# Substitutions in a minibinder against an ArsR family transcriptional regulator

The starting design is a 65-residue helical minibinder, modelled with its first two helices against a largely hydrophobic surface of its target, an ArsR family transcriptional regulator. All structures and effects on binding described here are computed, not measured.

Target sequence: MKQKENKSAFLKAFWDTPQLRVLDFLVHNYFFDYPLTEIARESNVGYSSLQKIFPQMIKIGILKKTRKVGKSDYYQADKDNSFFKRMIYLNLDLIGRTIENMDDEGNEEKEIVLRA

Starting design: DFMLIYLLNIAAKYLIEMHRKGNKKLTRQLKRLYYKMLSALNAGDYSVTDELEAELDALKAEAAQ

Co-folded model of the target and the binder:
């Protein structure tokens, strides 16, 4: 029960699962590569859980190996993968809806005046 | 351009956080930047990406104060 208060728009719209936590991290962090330990830490998933998830993500192409630094392999989201591209744009839409709702909350008094 | 989308996501993250914290000044500034980025993205105008990144970096630095 590590993270339950500051869920992203992505996790709020779907489900808070280890798979979706990793995907959520990747749709926000696709310009850099990371070792698996960092992906697990930043996604707030256990490393053993990530090890179970990671092979399928490589297989479907949303994650790719980029380089080896010392003894560590580094991985990056593949922004050219068609499935991952759709997730990037879906996340963009969800963020936009969140900000629109935030405007409504912050402008309730203004909205009432316009309708009146 | 994925770089502009990436910057837009960062701006939105800071915007949501400053709103949650009640920082009205930074919320207004980040909201302006977010919609400026969104407008550029919708227009396909990627020439302004470096300028928008610089604006974002300035607001991130202000948020750190």
């Amino acid at each position: 029960m590590k993270q339950k208060e500051n869920k992203s728009a992505f996790l709020k719209a779907f489900w808070d699962t280890p798979q979706l936590r990793v995907l959520d991290f990747l749709v926000h962090n696709y310009f850099f590569d990371y070792p698996l330990t960092e992906i697990a830490r930043e996604s707030n998933v256990g490393y053993s859980s990530l090890q179970k998830i990671f092979p399928q993500m490589i297989k479907i192409g949303i994650l790719k190996k980029t380089r080896k630094v010392g003894k560590s392999d580094y991985y990056q989201a593949d922004k050219d993968n068609s499935f991952f591209k759709r997730m990037i744009y879906l996340n963009l839409d969800l963020i936009g809806r969140t900000i629109e709702n935030m405007d409504d909350e912050g402008n309730e008094e203004k909205e009432i005046v316009l309708r009146a | 351009d994925f770089m502009l989308i990436y910057l837009l996501n960062i701006a939105a993250k800071y915007l949501i956080e400053m709103h949650r914290k009640g920082n009205k000044k930074l919320t207004r500034q980040l909201k302006r930047l977010y919609y400026k980025m969104l407008s550029a993205l919708n227009a396909g105008d990627y020439s302004v990406t470096d300028e928008l990144e610089a604006e974002l970096d300035a607001l991130k630095a202000e948020a750190a104060q």

At one end of the interface, binder Phe2, Met3, Ile5 and Tyr6 cover a patch formed by target Tyr30, Phe31, Lys79, Lys85, Ile88 and Tyr89. In the middle, binder Leu8 meets target Leu92, and binder Asn9 meets target His28 and Ile95. At the other end, binder Leu15, Ile16, His19, Tyr34 and Tyr35 gather around target Thr98, Ile99 and Met102, while binder Lys31 forms a salt bridge with target Asp103.

Step 1. Binder Thr49, in helix 3 and without lasting contact with the target, is changed to Val. The call for this substitution is that predicted binding is flat. Valine trades a hydroxyl for a methyl group but is likewise away from the target, which probably explains the result. The starting design remains the current lead.

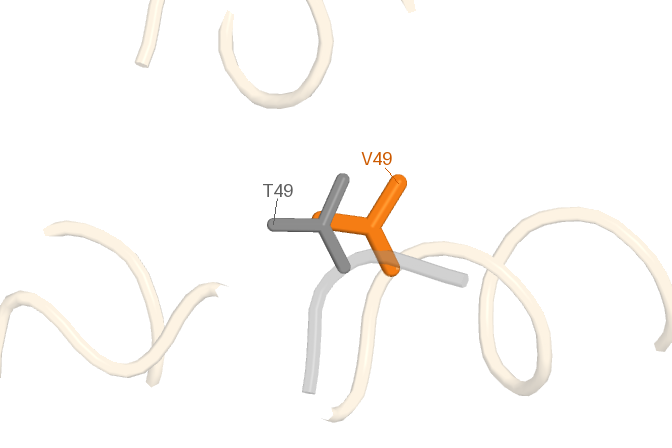
Binder Thr49 to Val, with the old side chain in gray and the new in orange; target residues, blue in close-ups, are too distant to be drawn here. Only one of the repeated predictions is pictured each time, with dashes for its possible hydrogen bonds; a bond that most other predictions lack is treated as absent in the text.

Step 2. Binder Arg20, in helix 1, only grazes target Asn6 and is changed to Met. Set against the current lead, the variant is indistinguishable in predicted binding. Methionine brushes Asn6 just as lightly, suggesting that the positive charge contributes little in this design. Arg20 stays.

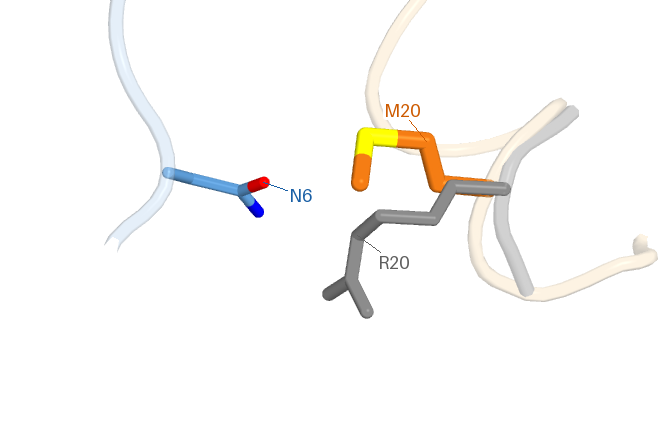
Binder Arg20 to Met, beside target Asn6.

Step 3. Binder His19, which rests on target Met102 from helix 1, is changed to Lys. With Lys19 in place, computed binding is about the same as for the current lead. Lysine still lies against Met102, its methylene groups plausibly standing in for the ring, although binder Ile16 loses touch with target Thr98. The substitution is not kept.

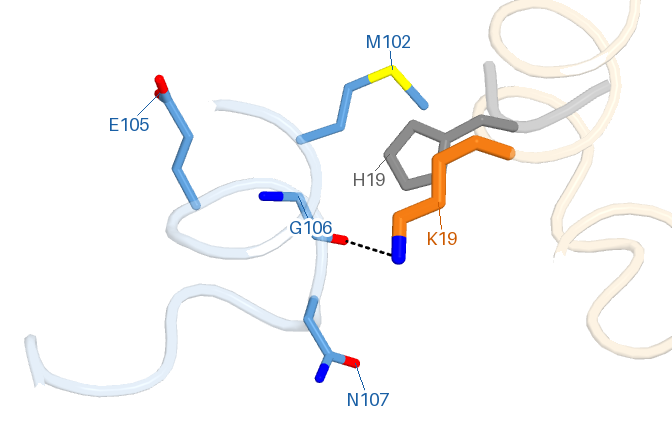
Binder His19 to Lys, with target Met102, Glu105, Gly106 and Asn107.

Step 4. Binder Tyr34, in helix 2, lies against target Ile99 and is changed to Met. When Met34 is present, the binder's hold on the target is predicted to loosen. The variant cannot be placed reliably, so its contacts offer no explanation. A flexible chain may fill this space less well than an aromatic ring. Tyr34 stays.

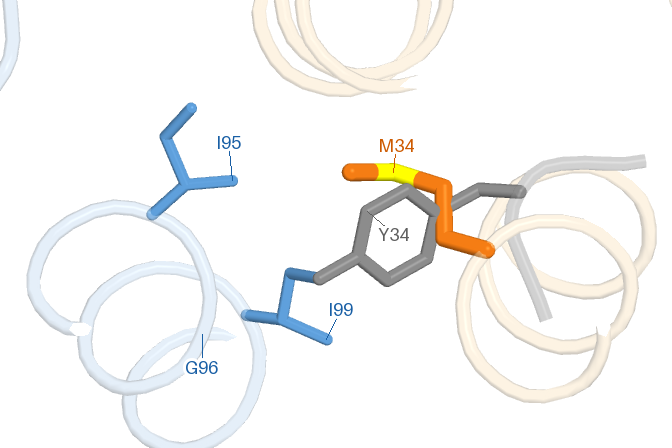
Binder Tyr34 to Met, with target Ile95, Gly96 and Ile99.

Step 5. Binder Ile16, in helix 1, touches target Thr98 and is changed to Phe. The computed annotation for this substitution is affinity-enhancing. The ring spans target Ile95, Thr98, Ile99 and Met102, probably burying nonpolar surface beyond isoleucine's reach. Elsewhere, binder Asn9 gains a hydrogen bond to the backbone of target Val27, and binder Lys31 and Tyr34 settle against target Ile99 and Ile95, respectively. This variant becomes the current lead.

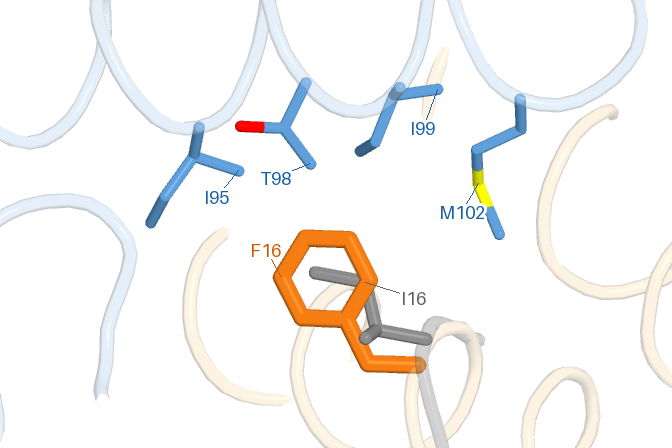
Binder Ile16 to Phe, with target Ile95, Thr98, Ile99 and Met102.

Step 6. Binder Phe2, in the loop before helix 1, is changed to Trp. In the current lead it makes a backbone hydrogen bond to target Tyr30 and nestles against Lys79, Lys85 and Ile88. The call is that predicted binding is down. Tryptophan touches the same residues but lacks the hydrogen bond, and a bond between binder Arg20 and target Asn6 also disappears. The larger ring may push the binder's backbone out of position. Phe2 stays.

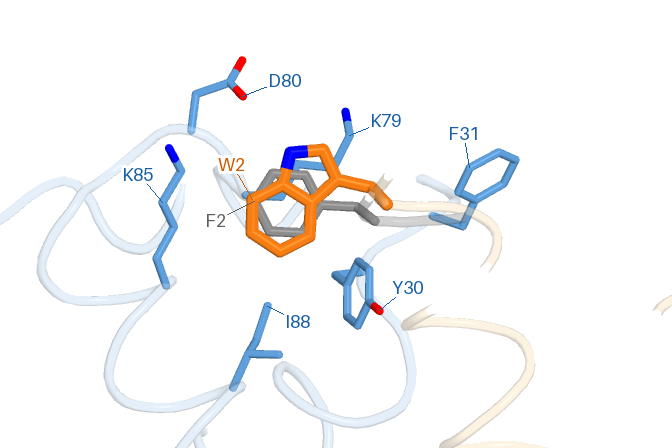
Binder Phe2 to Trp, among target Tyr30, Phe31, Lys79, Lys85 and Ile88.

Step 7. Binder Phe16, which covers target Ile95, Thr98, Ile99 and Met102, is changed to Arg. Compared with the current lead, the variant is inferior in modelled binding. Of that patch, arginine retains only Met102, and its positive charge lies near that of target Lys12. The hydrogen bond from binder Arg20 to target Asn6 is again lost. Reduced hydrophobic burial and charge repulsion are both likely costs, and Phe16 is retained.

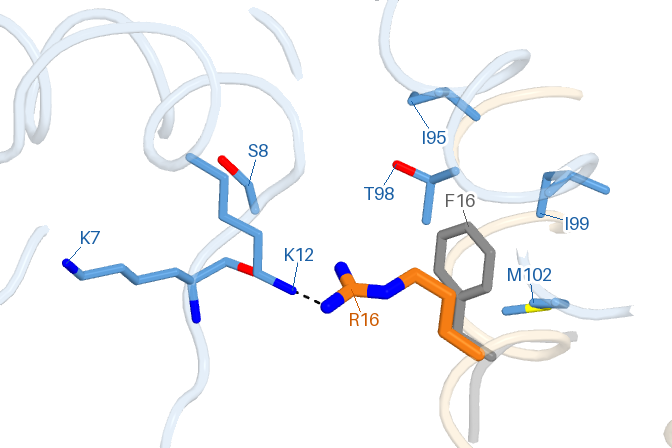
Binder Phe16 to Arg, with target Lys12, Ile95, Thr98, Ile99 and Met102.

Step 8. Binder Tyr34, now against target Ile95 and Ile99, is changed to Phe, removing its hydroxyl. With Phe34 in place, predicted binding is weaker than for the current lead. The ring keeps both partners and adds target Gly96, whose backbone also bonds to binder Tyr35, while binder Leu41 reaches target Tyr89. However, binder Phe2 loses its bond to target Tyr30 and its contact with Ile88, and binder Met3 leaves target Phe31. The binder may shift at the expense of its N-terminal contacts. Tyr34 stays.

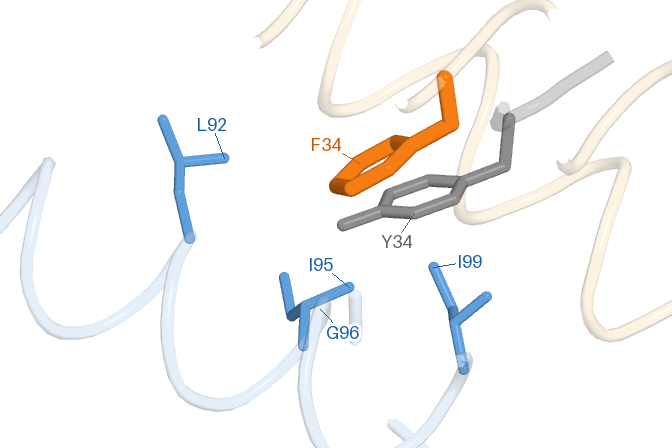
Binder Tyr34 to Phe, with target Leu92, Ile95, Gly96 and Ile99.

Step 9. Binder Lys31, in helix 2, leans on target Ile99 in the current lead and is changed to Asn. When Asn31 is present, the binder's hold is expected to loosen. Asparagine hydrogen-bonds to target Asp103 but gives up Ile99, and binder Phe16 parts from target Ile95. The new bond apparently cannot make up for lysine's long aliphatic chain and its positive charge near Asp103. Lys31 is retained.

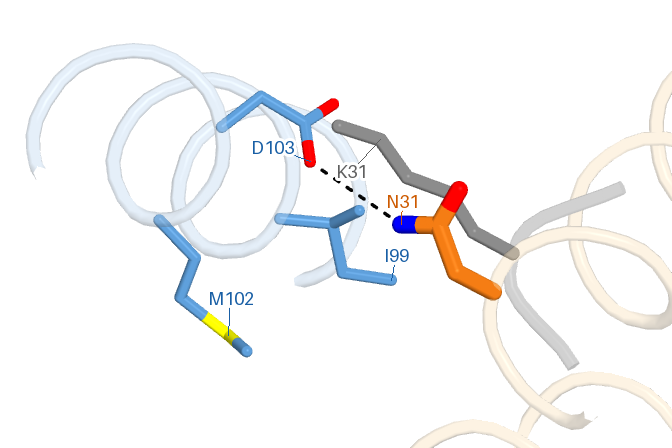
Binder Lys31 to Asn, with target Ile99, Met102 and Asp103.

Step 10. Binder Ile5, early in helix 1, contacts target Ile88 and Tyr89 and is changed to Trp. The computed annotation is strongly affinity-reducing. Tryptophan keeps those contacts and adds target Leu92, but binder Phe2 loses its hydrogen bond to target Tyr30 and its seat on Lys85 and Ile88. The bulky indole probably wedges this end of the interface apart. Ile5 stays.

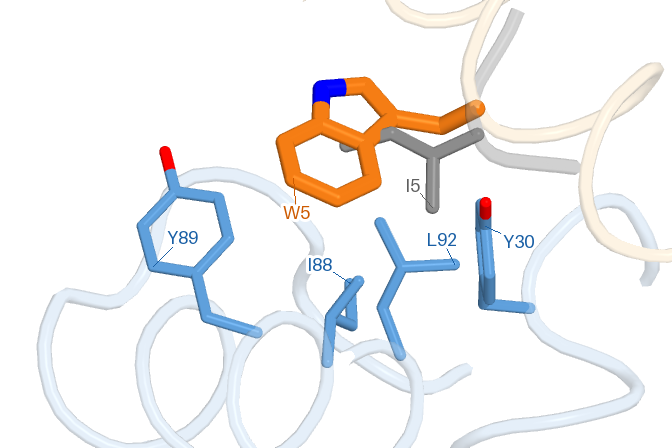
Binder Ile5 to Trp, with target Tyr30, Ile88, Tyr89 and Leu92.

Step 11. Binder Tyr34, still against target Ile95 and Ile99, is changed to Trp. The call is that predicted binding is up. The indole lies across target Ile95, Gly96 and Ile99. Glycine has no side chain and leaves a shallow hollow on a helix, which a broad, flat ring may cover especially well. Trp34 joins Phe16 in the current lead.

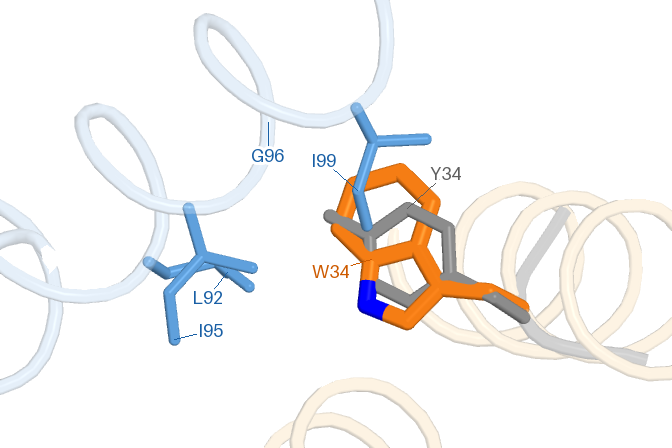
Binder Tyr34 to Trp, with target Leu92, Ile95, Gly96 and Ile99.

Step 12. Binder Ile5, resting on target Ile88 and Tyr89, is changed to Pro. Set against the current lead, the variant is superior in predicted binding. Proline touches target Ile88 and Leu92, and binder Asn9 gains a hydrogen bond to target Asn91. Proline is often tolerated in a helix's first turn, where no amide hydrogen is needed for helical bonding, and its compact ring may let the helix sit closer. Pro5 is carried forward.

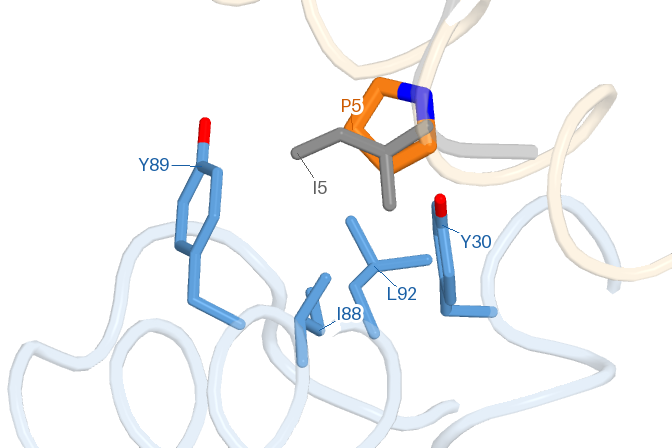
Binder Ile5 to Pro, with target Tyr30, Ile88, Tyr89 and Leu92.

Step 13. Binder Tyr35, in helix 2, touches target Ile99 and is changed to Ile. With Ile35 in place, modelled binding is about the same as for the current lead. Isoleucine makes no persistent target contact, while binder Phe16 regains target Ile95. The tyrosine seems dispensable, perhaps because other binder residues already cover Ile99. The substitution is not kept.

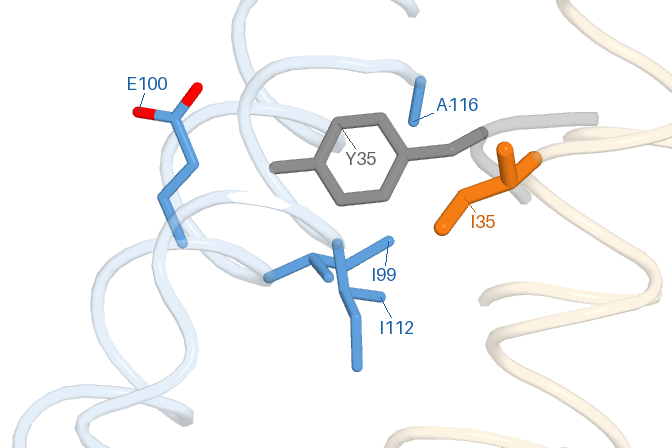
Binder Tyr35 to Ile, with target Ile99, Glu100, Ile112 and Ala116.

Step 14. Binder Trp34, lying across target Ile95, Gly96 and Ile99, is changed to Phe. When Phe34 is present, the binder's hold is predicted to loosen. Phenylalanine reaches the same residues, and binder Phe16 picks up target Ile95, so the contacts alone do not explain the decline. The smaller ring may cover the patch less fully. Trp34 stays.

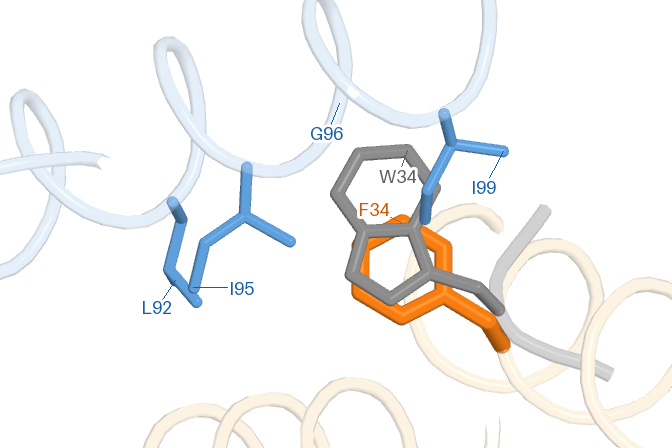
Binder Trp34 to Phe, with target Leu92, Ile95, Gly96 and Ile99.

Step 15. Binder Trp34, on the same patch, is changed to Leu. The computed annotation is affinity-reducing. Leucine reaches only target Ile99, binder Phe16 slips off that residue, and the salt bridge between binder Lys31 and target Asp103, present in the current lead, breaks. Binder Phe2 and Leu8 gain target Tyr89 and Ile95, respectively, but this apparently does not compensate for losing a broad aromatic face. Trp34 is retained.

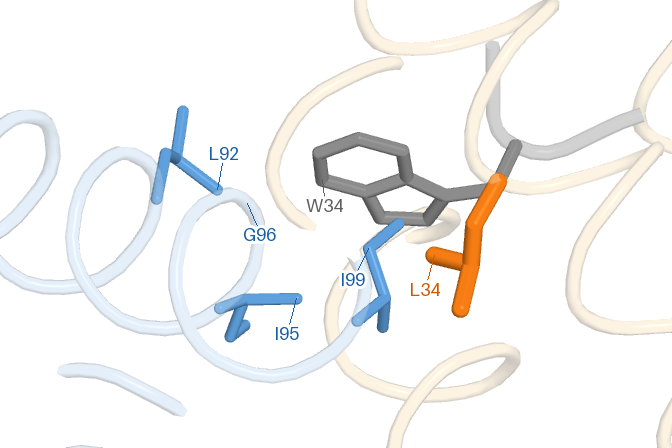
Binder Trp34 to Leu, with target Leu92, Ile95, Gly96 and Ile99.

Step 16. Binder Leu8, in helix 1, sits against target Leu92 and is changed to Tyr. The call is that predicted binding is flat. Tyrosine contacts target Leu92 and Ile95 and hydrogen-bonds to the backbone of Leu92 and Gly96. Binder Phe2 and Phe16 gain target Tyr89 and Ile95, respectively, but binder Trp34 loses target Ile95 and binder Tyr35 loses target Ile99. These gains and losses plausibly cancel, and Leu8 stays.

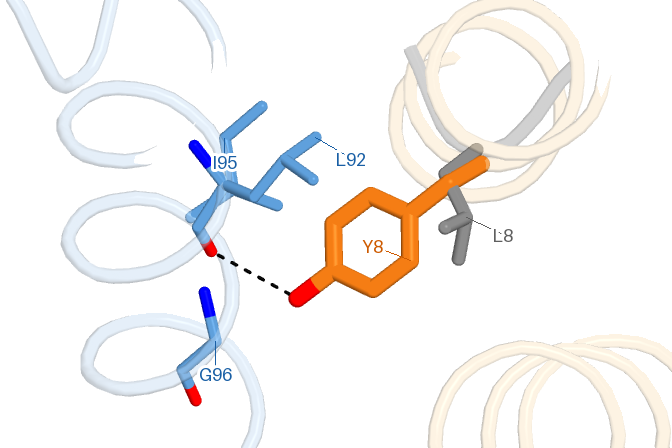
Binder Leu8 to Tyr, with target Leu92, Ile95 and Gly96.

Step 17. Binder Asn9, in helix 1, is changed to Asp. The asparagine rests on target His28 and hydrogen-bonds to target Asn91 and the backbone of Val27. Compared with the current lead, the variant is far inferior in predicted binding. Aspartate bonds to His28 and Asn91, and binder Lys13 also reaches His28, but the Val27 bond is gone. A backbone carbonyl needs a donor, which aspartate lacks, and partly burying a charge probably adds to the penalty. Asn9 is retained.

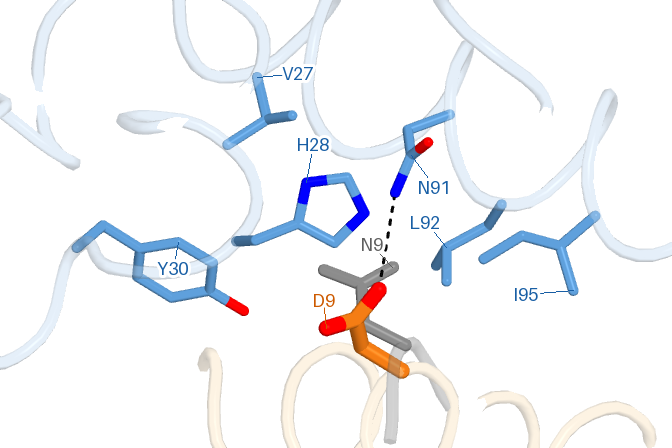
Binder Asn9 to Asp, with target Val27, His28, Tyr30, Asn91, Leu92 and Ile95.

Step 18. Binder Arg28, in helix 2, has no stable partner on the target and is changed to His. With this substitution in place, computed binding is about the same as for the current lead. Histidine finds no partner either, consistent with a position outside the interface. Arg28 stays.

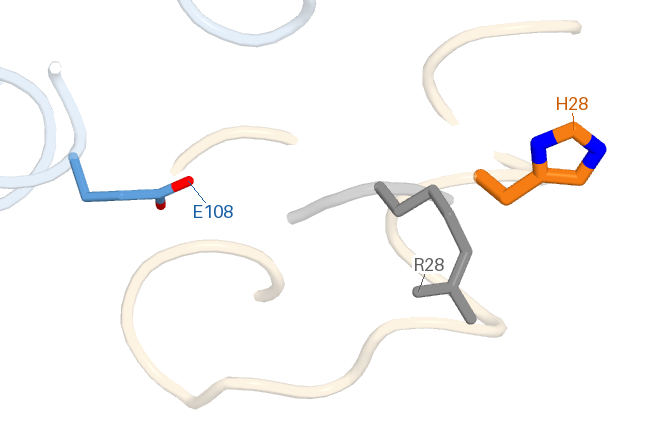
Binder Arg28 to His, with target Glu108.

Step 19. Binder Leu41, in helix 2, touches target Tyr89 and is changed to Asp. When Asp41 is present, the binder's hold is predicted to tighten. Aspartate remains against Tyr89 and adds a hydrogen bond to it, while binder Phe2 and Pro5 also come into contact with that residue. The carboxylate may hold the tyrosine by its hydroxyl, steadying the ring for packing. Asp41 is carried forward.

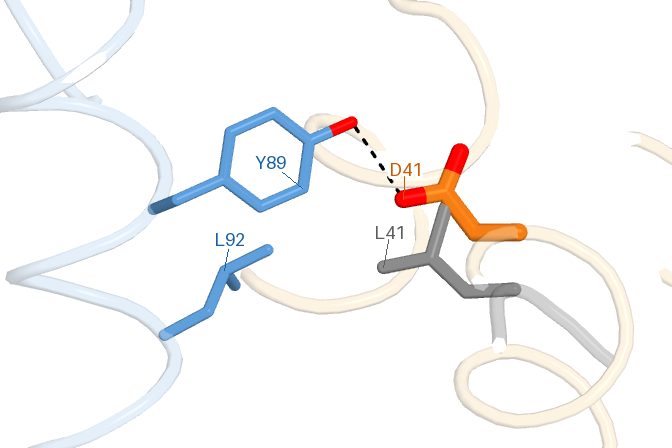
Binder Leu41 to Asp, with target Tyr89 and Leu92.

The best design of the series combines Ile5 to Pro, Ile16 to Phe, Tyr34 to Trp and Leu41 to Asp. Its predicted binding is far stronger than that of the starting design, and its interface is modelled with confidence.

Final design: DFMLPYLLNIAAKYLFEMHRKGNKKLTRQLKRLWYKMLSADNAGDYSVTDELEAELDALKAEAAQ

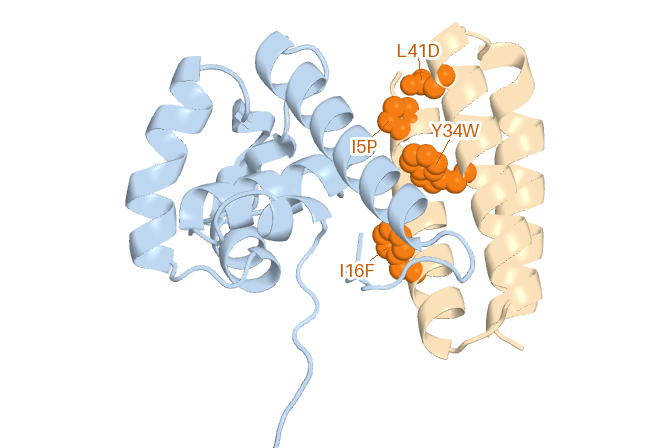
The final complex, with the target in pale blue, the binder in pale orange and the side chains that differ from the start as orange spheres.

Against this target, the predictions favor broad aromatic coverage of the helical face running from target Ile95 to Met102. Phe suits binder position 16, and Trp is preferred at position 34 over Tyr, Phe, Leu or Met. Nearby, a long, positively charged Lys is favored over Asn at binder position 31. Near target Ile88, the fit appears tighter: the predictions favor Phe at binder position 2, with its backbone hydrogen bond to target Tyr30, and a compact Pro at position 5.

Polar groups are favored where they match a specific partner. Binder position 9 calls for a neutral amide that can bond to target Asn91 and the Val27 backbone, and position 41 for an acceptor such as Asp facing target Tyr89. The substitutions tried at binder positions 8, 19, 20, 28, 35 and 49 leave predicted binding about unchanged. The predictions disfavor extra bulk at binder position 2, Arg at position 16 and smaller side chains at position 34, and weigh most heavily against a bulky ring at position 5 or a carboxylate at position 9.